Nanobody designs against a bacterial polymerase beta nucleotidyltransferase domain-containing protein

Target sequence: MKPVLKAYLFGSFARGQANDQSDIDILVELDYSQKIGLGFVQMQLDLEKILKTKVDLVSYDSLSKYIKPHVDSEKQLIYARQIG

Starting nanobody, numbered sequentially along the chain: QVQLVESGGGLVQAGGSLRLSCAASGSILTPLAPGWYRQAPGKQRELVATIRLGGTTNYADSVKGRFTISRDNAKNTVYLQMNSLKPEDTAVYYCRHEYIASLGAESYWGQGTQVTVSS

Backbone model:
């Protein structure tokens, strides 16, 4: 996940309300100093392998201003790039 | 660095109960699919139970209906409630946390806690 600064779980899985048919909602904060390109699709595929469930991958900048507060209130950190 | 510490093991009579805990320290990350494994003398380590991010559980057939896995993400702790214990449940129990890494997932293991069930 090279261009990803942080990744979060949100949605029904973050609220503990998911069922066997739920997609996992993953929010990513991207490092736009790097070209993203088709890497976004590959990141979704990689996460699906790791999580063994369908993933709905969303970048933080793509959230509407109306849903950002709800996502921010429930999100759970699942990855952070190590600096050091 | 992530450290996992198991507790709650011990000696118990058949039919009894124990509750194992696995506390994680050194990370604020939510693990993907933490779980419990066990290894009896002379046997390979085997899966006992896992609990995924959404709460979906998976159990070995030999423990279904008797063991319950649960998690408290706020405390980074995973539990295994073991009821109706049998002598064949005797083993060292290990917890495992799995976290996202840059190339996939990385696993961390505890040191193990002994569970001994007397007949």
């Amino acid at each position: 996940m090279k261009p990803v600064l942080k990744a979060y779980l949100f949605g029904s899985f973050a609220r503990g309300q998911a069922n066997d048919q739920s997609d996992i909602d993953i929010l990513v904060e991207l490092d736009y100093s790097q070209k993203i390109g088709l890497g976004f699709v590959q990141m979704q595929l990689d996460l699906e392998k790791i999580l063994k469930t369908k993933v709905d991958l969303v970048s933080y900048d793509s959230l509407s201003k109306y849903i950002k507060p709800h996502v921010d209130s429930e999100k759970q950190l699942i990855y952070a790039r190590q600096i050091g | 660095q992530v450290q996992l510490v198991e507790s709650g093991g011990g000696l118990v009579q058949a039919g009894g109960s124990l509750r194992l805990s696995c506390a994680a320290s050194g990370s604020i990350l939510t693990p993907l699919a933490p779980g419990w494994y066990r290894q009896a003398p002379g046997k390979q380590r085997e899966l006992v139970a896992t609990i995924r991010l959404g709460g979906t559980t998976n159990y070995a057939d030999s423990v279904k209906g008797r063991f319950t896995i649960s998690r408290d993400n706020a405390k980074n702790t995973v539990y295994l409630q073991m009821n109706s214990l049998k002598p064949e449940d005797t083993a060292v129990y290990y917890c495992r946390h799995e976290y996202i890494a840059s190339l996939g997932a990385e696993s961390y293991w505890g040191q193990g806690t002994q569970v001994t069930v007397s007949s």

All structures and binding outcomes were predicted by a computer model rather than measured.

Design 1. The replacements Arg52→Ser and Leu53→Arg, in the nanobody's CDR2 loop, gave a poorer predicted binder than the starting design, which remained the template. Arg52 had rested against target Lys52, and Leu53 against target Leu9. The variant could not be placed reliably, so its contacts were unknown. Shortening one side chain and putting a charge beside a hydrophobic target residue could each have contributed.

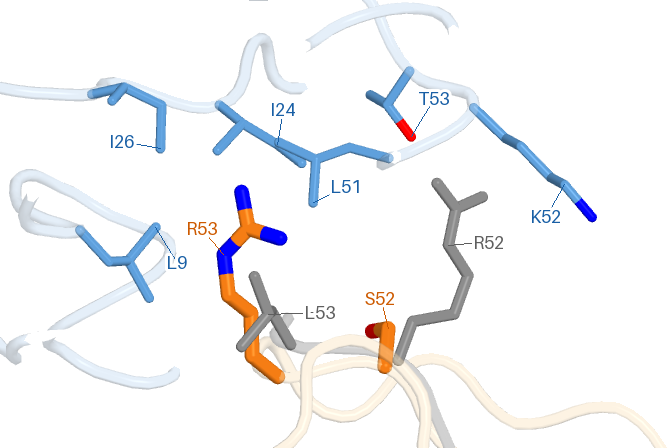
Arg52→Ser and Leu53→Arg, laid onto the earlier design's pose near target Leu9, Leu51 and Lys52, with old side chains gray, new ones orange and target residues blue. These views use one predicted model apiece and draw its polar contacts as dashes; the text counts only contacts that most of the models share.

Design 2. Leu32→Phe, in CDR1, was computed to be favorable and became part of the template. The leucine had contacted target Leu51, whereas the phenylalanine lay against both Ile50 and Leu51 of that helix. With no other change involved, the gain belonged to this replacement, probably because the broad ring covered more of the hydrophobic surface.

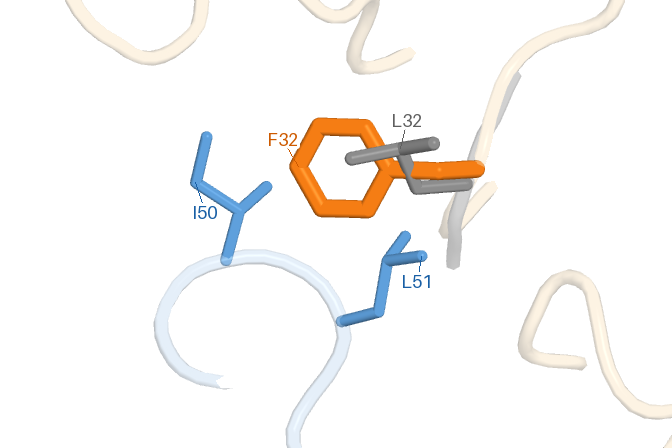
Leu32→Phe beside target Ile50 and Leu51.

Design 3. Combining Leu29→Trp in CDR1 with Gly54→Met in CDR2 was predicted to be very harmful, and neither was kept. Leu29 had sat against Leu77 and Tyr79 on a target strand, while Gly54 had only grazed target Phe13 and Ala18. No dependable binding arrangement emerged for the variant. Both replacements added bulk, so crowding was plausible at either site.

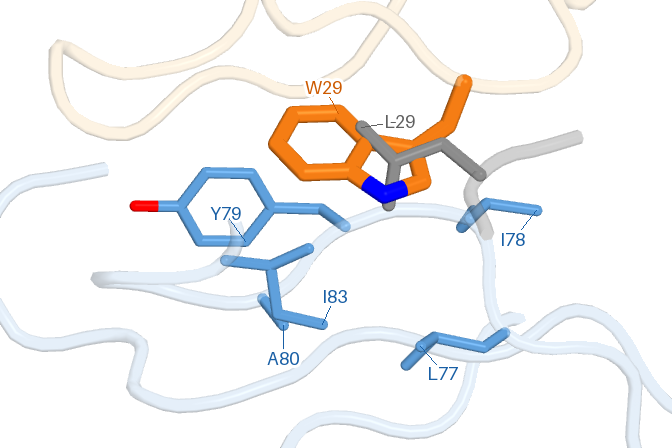
Leu29→Trp with target Leu77, Ile78, Tyr79, Ala80 and Ile83.

Design 4. With Ile28→Thr and Thr30→Ile in CDR1 and Ile100→Leu in CDR3, the nanobody was superior by the score, and all three entered the template. Thr28 kept only a faint version of the isoleucine's contact with target Leu77. Ile30 preserved the backbone-to-backbone hydrogen bond to that same residue. Leu100 retained target Ile50, Ile78 and Tyr79 and also reached Leu47. Leucine branches farther from the backbone than isoleucine, which may have suited this hydrophobic patch, although its contribution was not isolated.

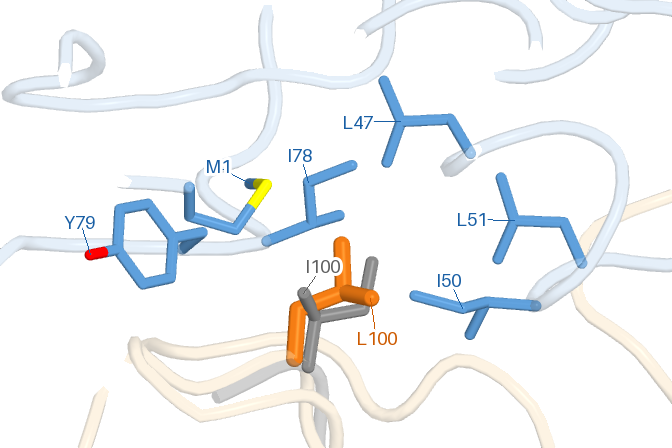
Ile100→Leu among target Leu47, Ile50, Leu51, Ile78 and Tyr79.

Design 5. Thr28→Ile, Leu100→Tyr and Gly104→Leu together made a much poorer predicted binder, leaving the template unchanged. The model found no convincing placement for it. The first replacement merely restored the starting residue near target Leu77, so suspicion fell more on the CDR3 changes. Tyrosine brought a rigid ring and a hydroxyl to where Leu100 had nestled between helix and strand, and leucine displaced a flexible glycine at the edge of target Ile50.

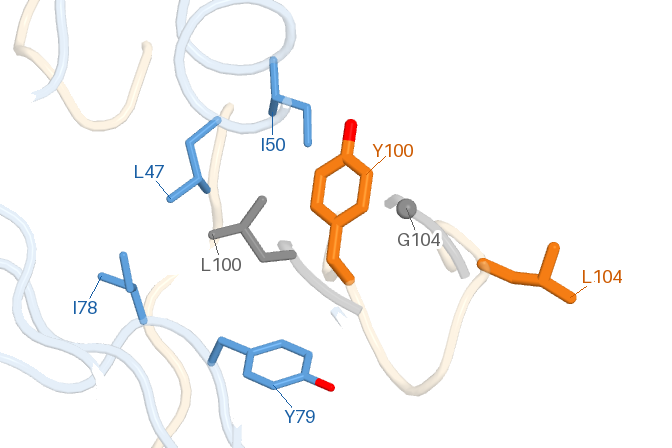
Leu100→Tyr and Gly104→Leu near target Leu47, Ile50, Ile78 and Tyr79.

Design 6. The set Phe32→His, Gly55→Asp and Leu100→Asn was computed to be strongly unfavorable and was dropped. Its position on the target was too uncertain to assign contacts. Phe32 and Leu100 had both covered hydrophobic side chains, including target Ile50, and polar residues would be expected to shed water less readily there. Gly55 had merely brushed target Phe13, and the aspartate's effect could not be separated from the others.

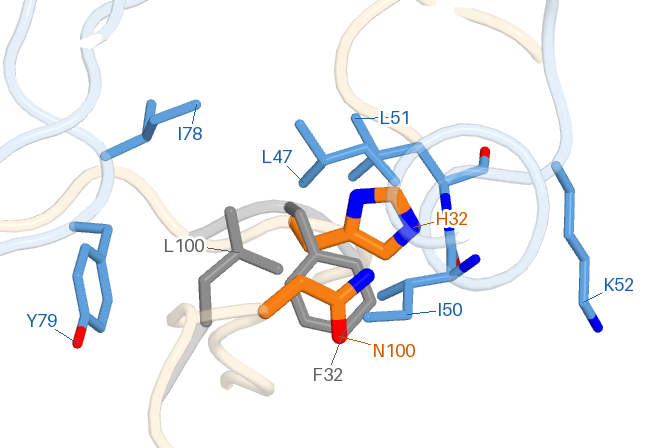
Phe32→His and Leu100→Asn, laid onto the earlier design's pose near target Leu47, Ile50, Leu51, Ile78 and Tyr79.

Design 7. Ile30→Thr with Ser102→Gly was inferior by the score, so the template stood. Thr30 maintained the backbone bond to target Leu77 and added contact with Ile78, which offered no obvious reason for a decline. In CDR3, Ser102 had hydrogen-bonded to target Tyr79, while the glycine only skimmed Met1 and Tyr79. Losing that bond without a substitute, perhaps with a looser loop, was a possible explanation.

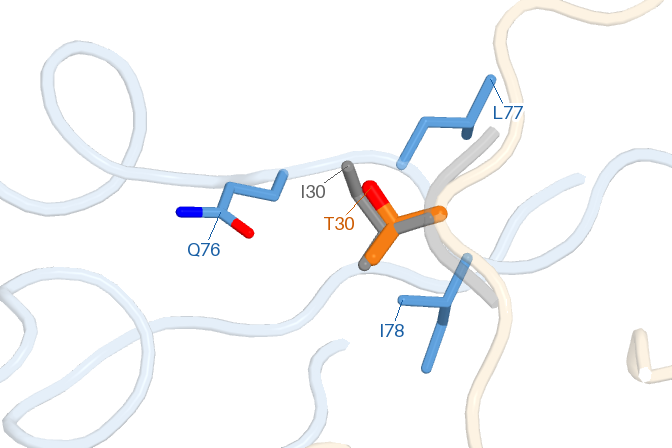
Ile30→Thr beside target Gln76, Leu77 and Ile78.

Design 8. The pair Thr28→Tyr and Leu53→Val was predicted to be harmful and was not adopted. Despite its size, Tyr28 engaged target Leu77 as lightly as the threonine had. Leu53 had fitted against target Leu9, Leu51 and Ile78, but valine made only glancing contacts with Leu9, Phe13, Ile24 and Leu51. The shorter side chain probably lacked the reach to fill this site.

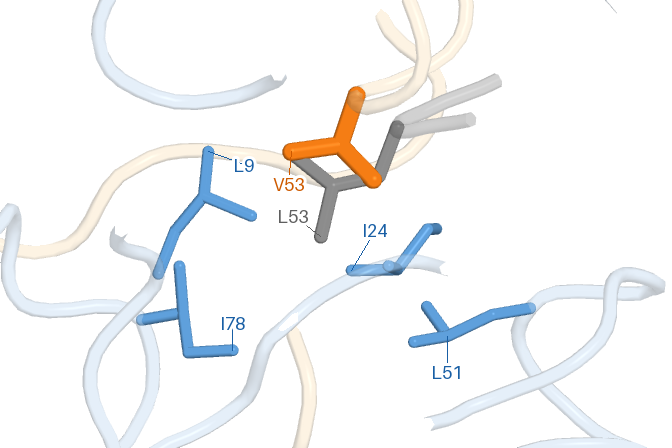
Leu53→Val near target Leu9, Ile24, Leu51 and Ile78.

Design 9. Thr56→Ile, in CDR2, was predicted to be harmless but brought no gain, and the template kept its threonine. Neither residue stayed in contact with the target. Exchanging a polar side chain for a hydrophobic one apparently mattered little when there was no surface for it to cover.

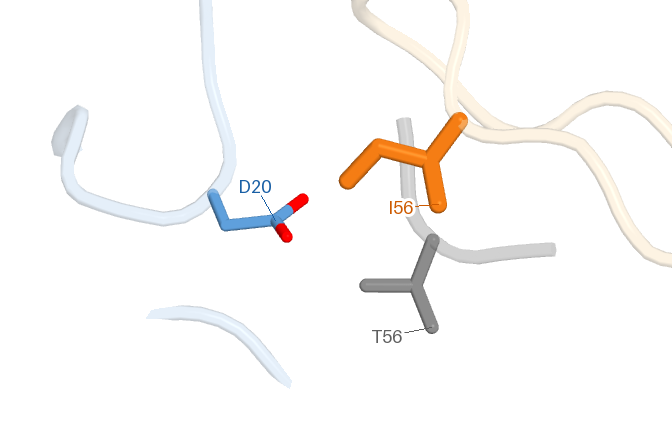
Thr56→Ile with target Asp20.

Design 10. Ala101→Thr and Ser102→Tyr, neighbors in CDR3, left the score about level and were not carried forward. Residue 101 remained on the fringe of target Met1 and Tyr79. Tyr102 gave up the serine's hydrogen bond to target Tyr79, but formed a backbone-to-backbone bond with Met1 and leaned on Met1 and Lys2. The new contacts at the target's N-terminus may have roughly repaid the lost one.

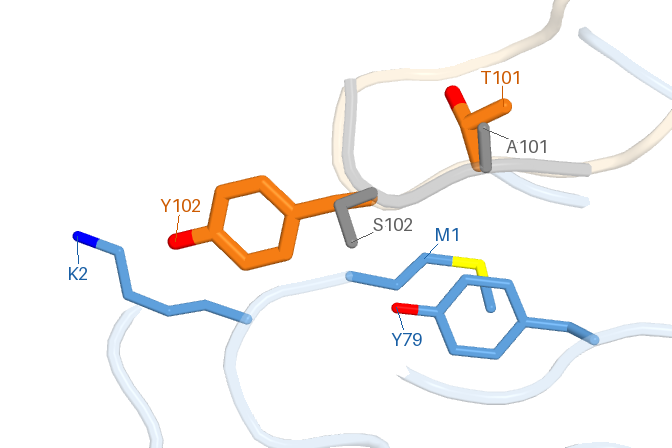
Ala101→Thr and Ser102→Tyr near target Met1, Lys2 and Tyr79.

Design 11. Leu29→Val together with Thr56→Ile produced a better predicted binder, which became the template. Val29 kept target Leu77 and Ile78 but lost the leucine's contact with Tyr79, and Ile56 still had no lasting partner. Elsewhere, binder Ile30 gained contact with target Ile78, while binder Leu53 eased away from Leu9 and Ile78. Because Thr56→Ile alone had been neutral, the valine was the likelier source of the gain. The contacts did not show why, though a compact, beta-branched residue may have helped CDR1 lie along the target strand.

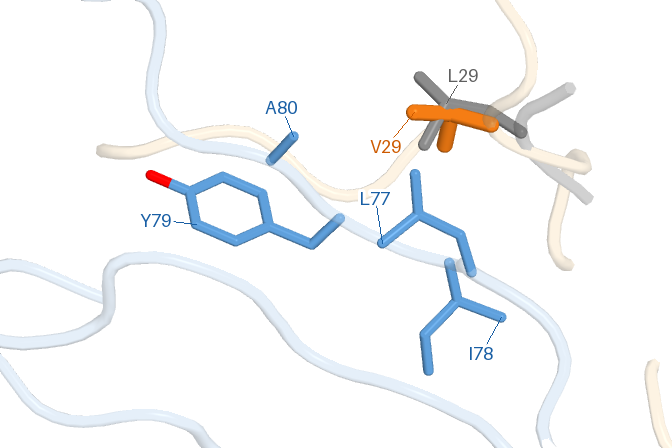
Leu29→Val beside target Leu77, Ile78, Tyr79 and Ala80.

Design 12. Val29→Thr plus Gly104→Leu was far inferior by the score, and both were discarded. Thr29 still met target Leu77 and Ile78 and added Tyr79, but it put a hydroxyl in place of a methyl group on a largely nonpolar surface. Leu104 lost even the glycine's slight contact with target Ile50. Gly104→Leu had also accompanied the steep drop in design 5, suggesting that CDR3 relied on glycine's flexibility, though neither design tested this separately.

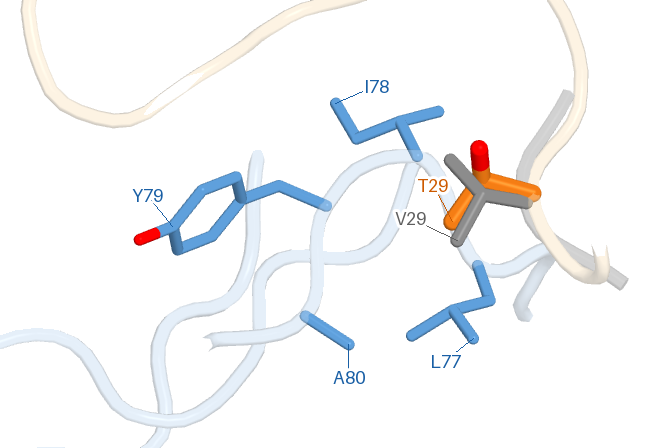
Val29→Thr beside target Leu77, Ile78, Tyr79 and Ala80.

Design 13. On its own, Ile30→Arg was computed to be about neutral, and isoleucine stayed in the template. Arginine kept the backbone bond to target Leu77 and the contact with Gln76, lost Ile78, and gained a hydrogen bond to Gln76. Meanwhile, Asn73 in the nanobody framework lost its own hydrogen bond to that glutamine. The target residue seemed simply to have exchanged partners, a reminder to look beyond the replaced side chain.

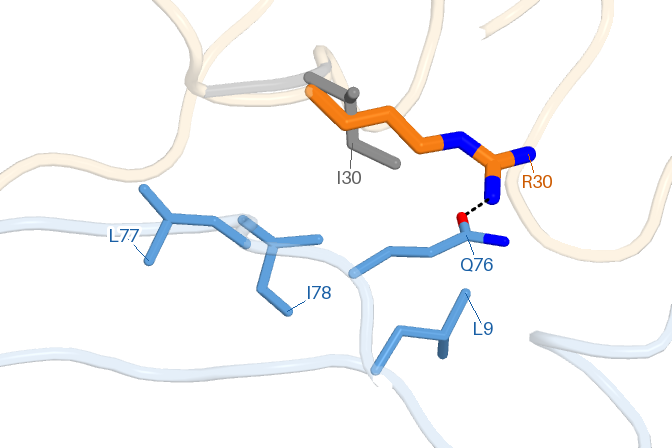
Ile30→Arg with target Leu9, Gln76, Leu77 and Ile78.

Design 14. A much poorer predicted binder resulted from Leu53→Phe, Leu100→Trp and Ser102→Ala, so the template was retained. Phe53 pressed against target Leu9, Phe13, Leu51 and Ile78, more firmly than the leucine, whose contacts had become light. Trp100 kept target Leu47 and Tyr79 and reached Ala7, but abandoned Ile50 and Ile78. Ala102 could not make the serine's hydrogen bond to target Tyr79. The CDR3 losses were plausible causes, although the extra bulk at binder position 53 might also have strained the fit.

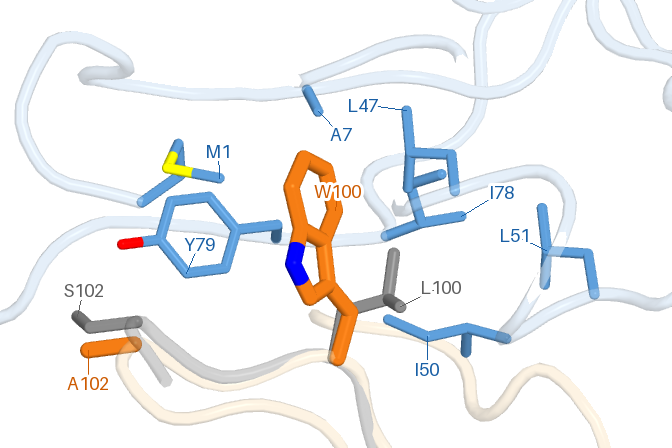
Leu100→Trp and Ser102→Ala near target Met1, Ala7, Leu47, Ile50, Ile78 and Tyr79.

Design 15. Gly55→Asp and Ser102→Val were jointly predicted to be helpful and joined the template. Binder position 55 had no sustained target contact before or after. Val102 traded the hydrogen bond to target Tyr79 for a backbone-to-backbone bond with Met1 and contact with Lys2. Valine favors an extended backbone, which may have supported this pairing. However, Tyr102 had made similar contacts in design 10 without a net gain, and an indirect contribution from Asp55 remained possible.

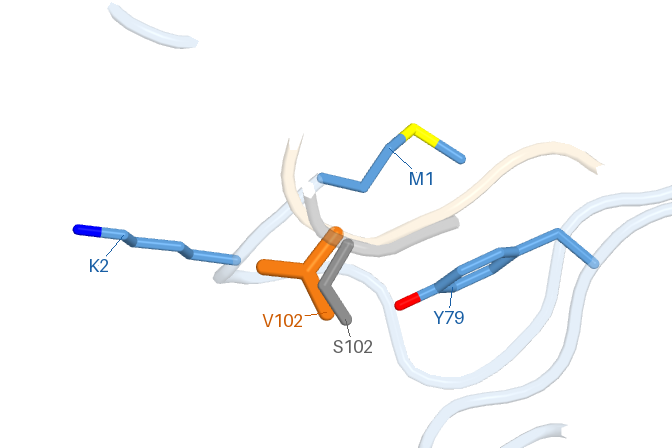
Ser102→Val beside target Met1, Lys2 and Tyr79.

Design 16. Val29→Tyr with Leu53→Val was computed to be highly unfavorable, and neither went forward. In the template, Val29 had lain against target Leu77, Ile78 and Tyr79, and Leu53 against Leu9 and Leu51. The variant's binding mode was unresolved. The result echoed both the large aromatic at binder position 29 in design 3 and the shortened residue 53 in design 8, so either could have been responsible.

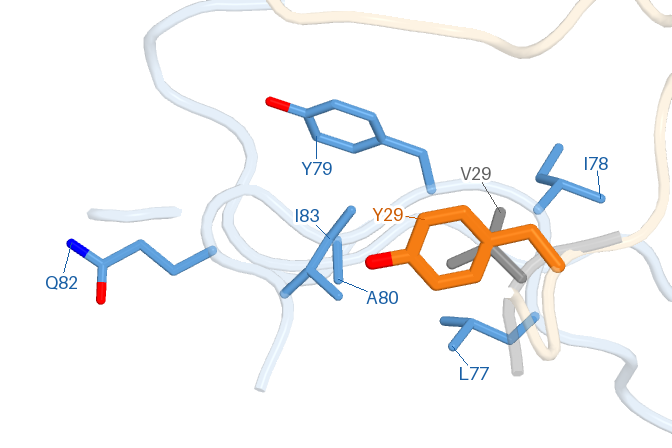
Val29→Tyr with target Leu77, Ile78, Tyr79, Gln82 and Ile83.

Design 17. Ala33→Glu, in CDR1, made essentially no difference to the score and was set aside. The alanine had no regular contact with the target, and the glutamate just reached target Lys52. Opposite charges attract, but such a fleeting encounter, probably exposed to water, would be expected to add little.

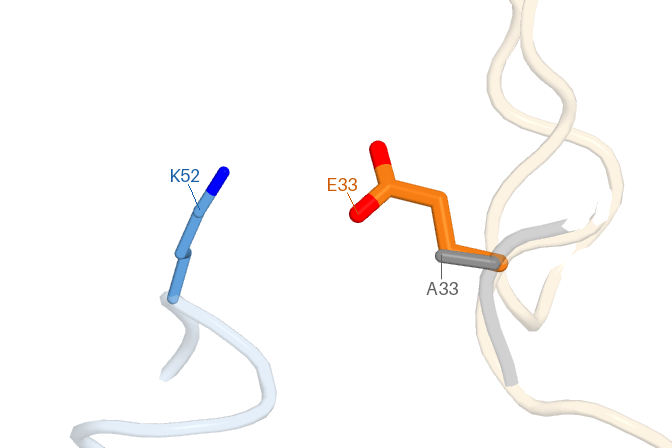
Ala33→Glu near target Lys52.

Design 18. Tyr99→Ile and Val102→Ile, both in CDR3, were together predicted to be severely harmful and were left out. Ile102 reproduced the valine's backbone bond to target Met1 and its contact with Lys2. Ile99 lost only the tyrosine's marginal contact with target Ile83. These small differences did not explain so large a drop. Tyr99 may have supported the loop's shape, or the larger residue 102 may have fitted less well.

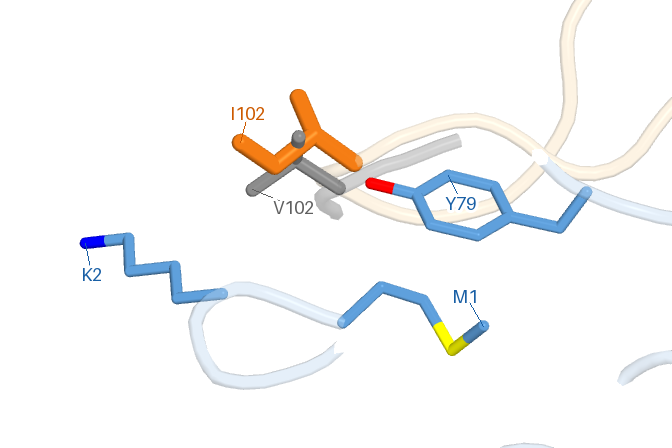
Val102→Ile beside target Met1, Lys2 and Tyr79.

Design 19. Ala33→Glu combined with Pro34→Ala gave a better predicted binder, and both were kept. Neither CDR1 position held a persistent target contact before or after, so direct interactions did not account for the gain. Since Ala33→Glu alone had been neutral on the same template, the benefit seemed to require Pro34→Ala, by itself or with the glutamate. Removing proline's backbone constraint may have let the loop settle more comfortably.

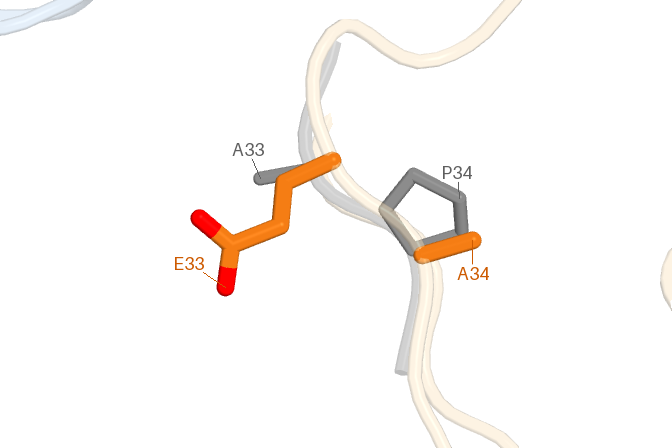
Ala33→Glu and Pro34→Ala, with no target residue close enough to be drawn.

Design 19 was the best overall, a far better predicted binder than the start, with a confidently modelled interface. It carried Ile28→Thr, Leu29→Val, Thr30→Ile, Leu32→Phe, Ala33→Glu, Pro34→Ala, Gly55→Asp, Thr56→Ile, Ile100→Leu and Ser102→Val.

Final sequence: QVQLVESGGGLVQAGGSLRLSCAASGSTVIPFEAGWYRQAPGKQRELVATIRLGDITNYADSVKGRFTISRDNAKNTVYLQMNSLKPEDTAVYYCRHEYLAVLGAESYWGQGTQVTVSS

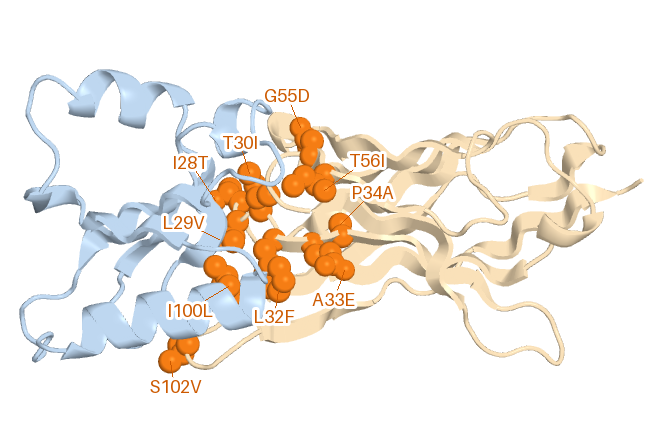
The whole final complex, with the target pale blue, the binder pale orange and side chains that differ from the start as orange spheres.

For this target, the predictions favored well-fitted hydrophobic side chains flanked by backbone hydrogen bonds. On the binder, that meant a compact valine at 29 against target Leu77, Ile78 and Tyr79, phenylalanine at 32 over target Ile50 and Leu51, and leucine at 100 among target Leu47, Ile50, Ile78 and Tyr79. In CDR2, Leu53 covered target Leu9, and in the final model Ile56 reached target Phe13.

Binder residue 30 bonded through its backbone to target Leu77 and tolerated either isoleucine or arginine, while Val102 paired similarly with target Met1 and rested on Lys2. Binder Arg52 and Asn73 added hydrogen bonds to the target's Leu51 backbone and to Gln76, respectively. Away from the contacts, the predictions preferred alanine to proline at binder position 34, at least beside Glu33.

The predictions disfavored designs with large aromatics at binder positions 29 or 100, polar residues at 29, 32 or 100, departures from leucine at 53, or the loss of Tyr99 or Gly104. Each of those replacements came with others, so these cautions were less certain than the computed benefit of Phe32.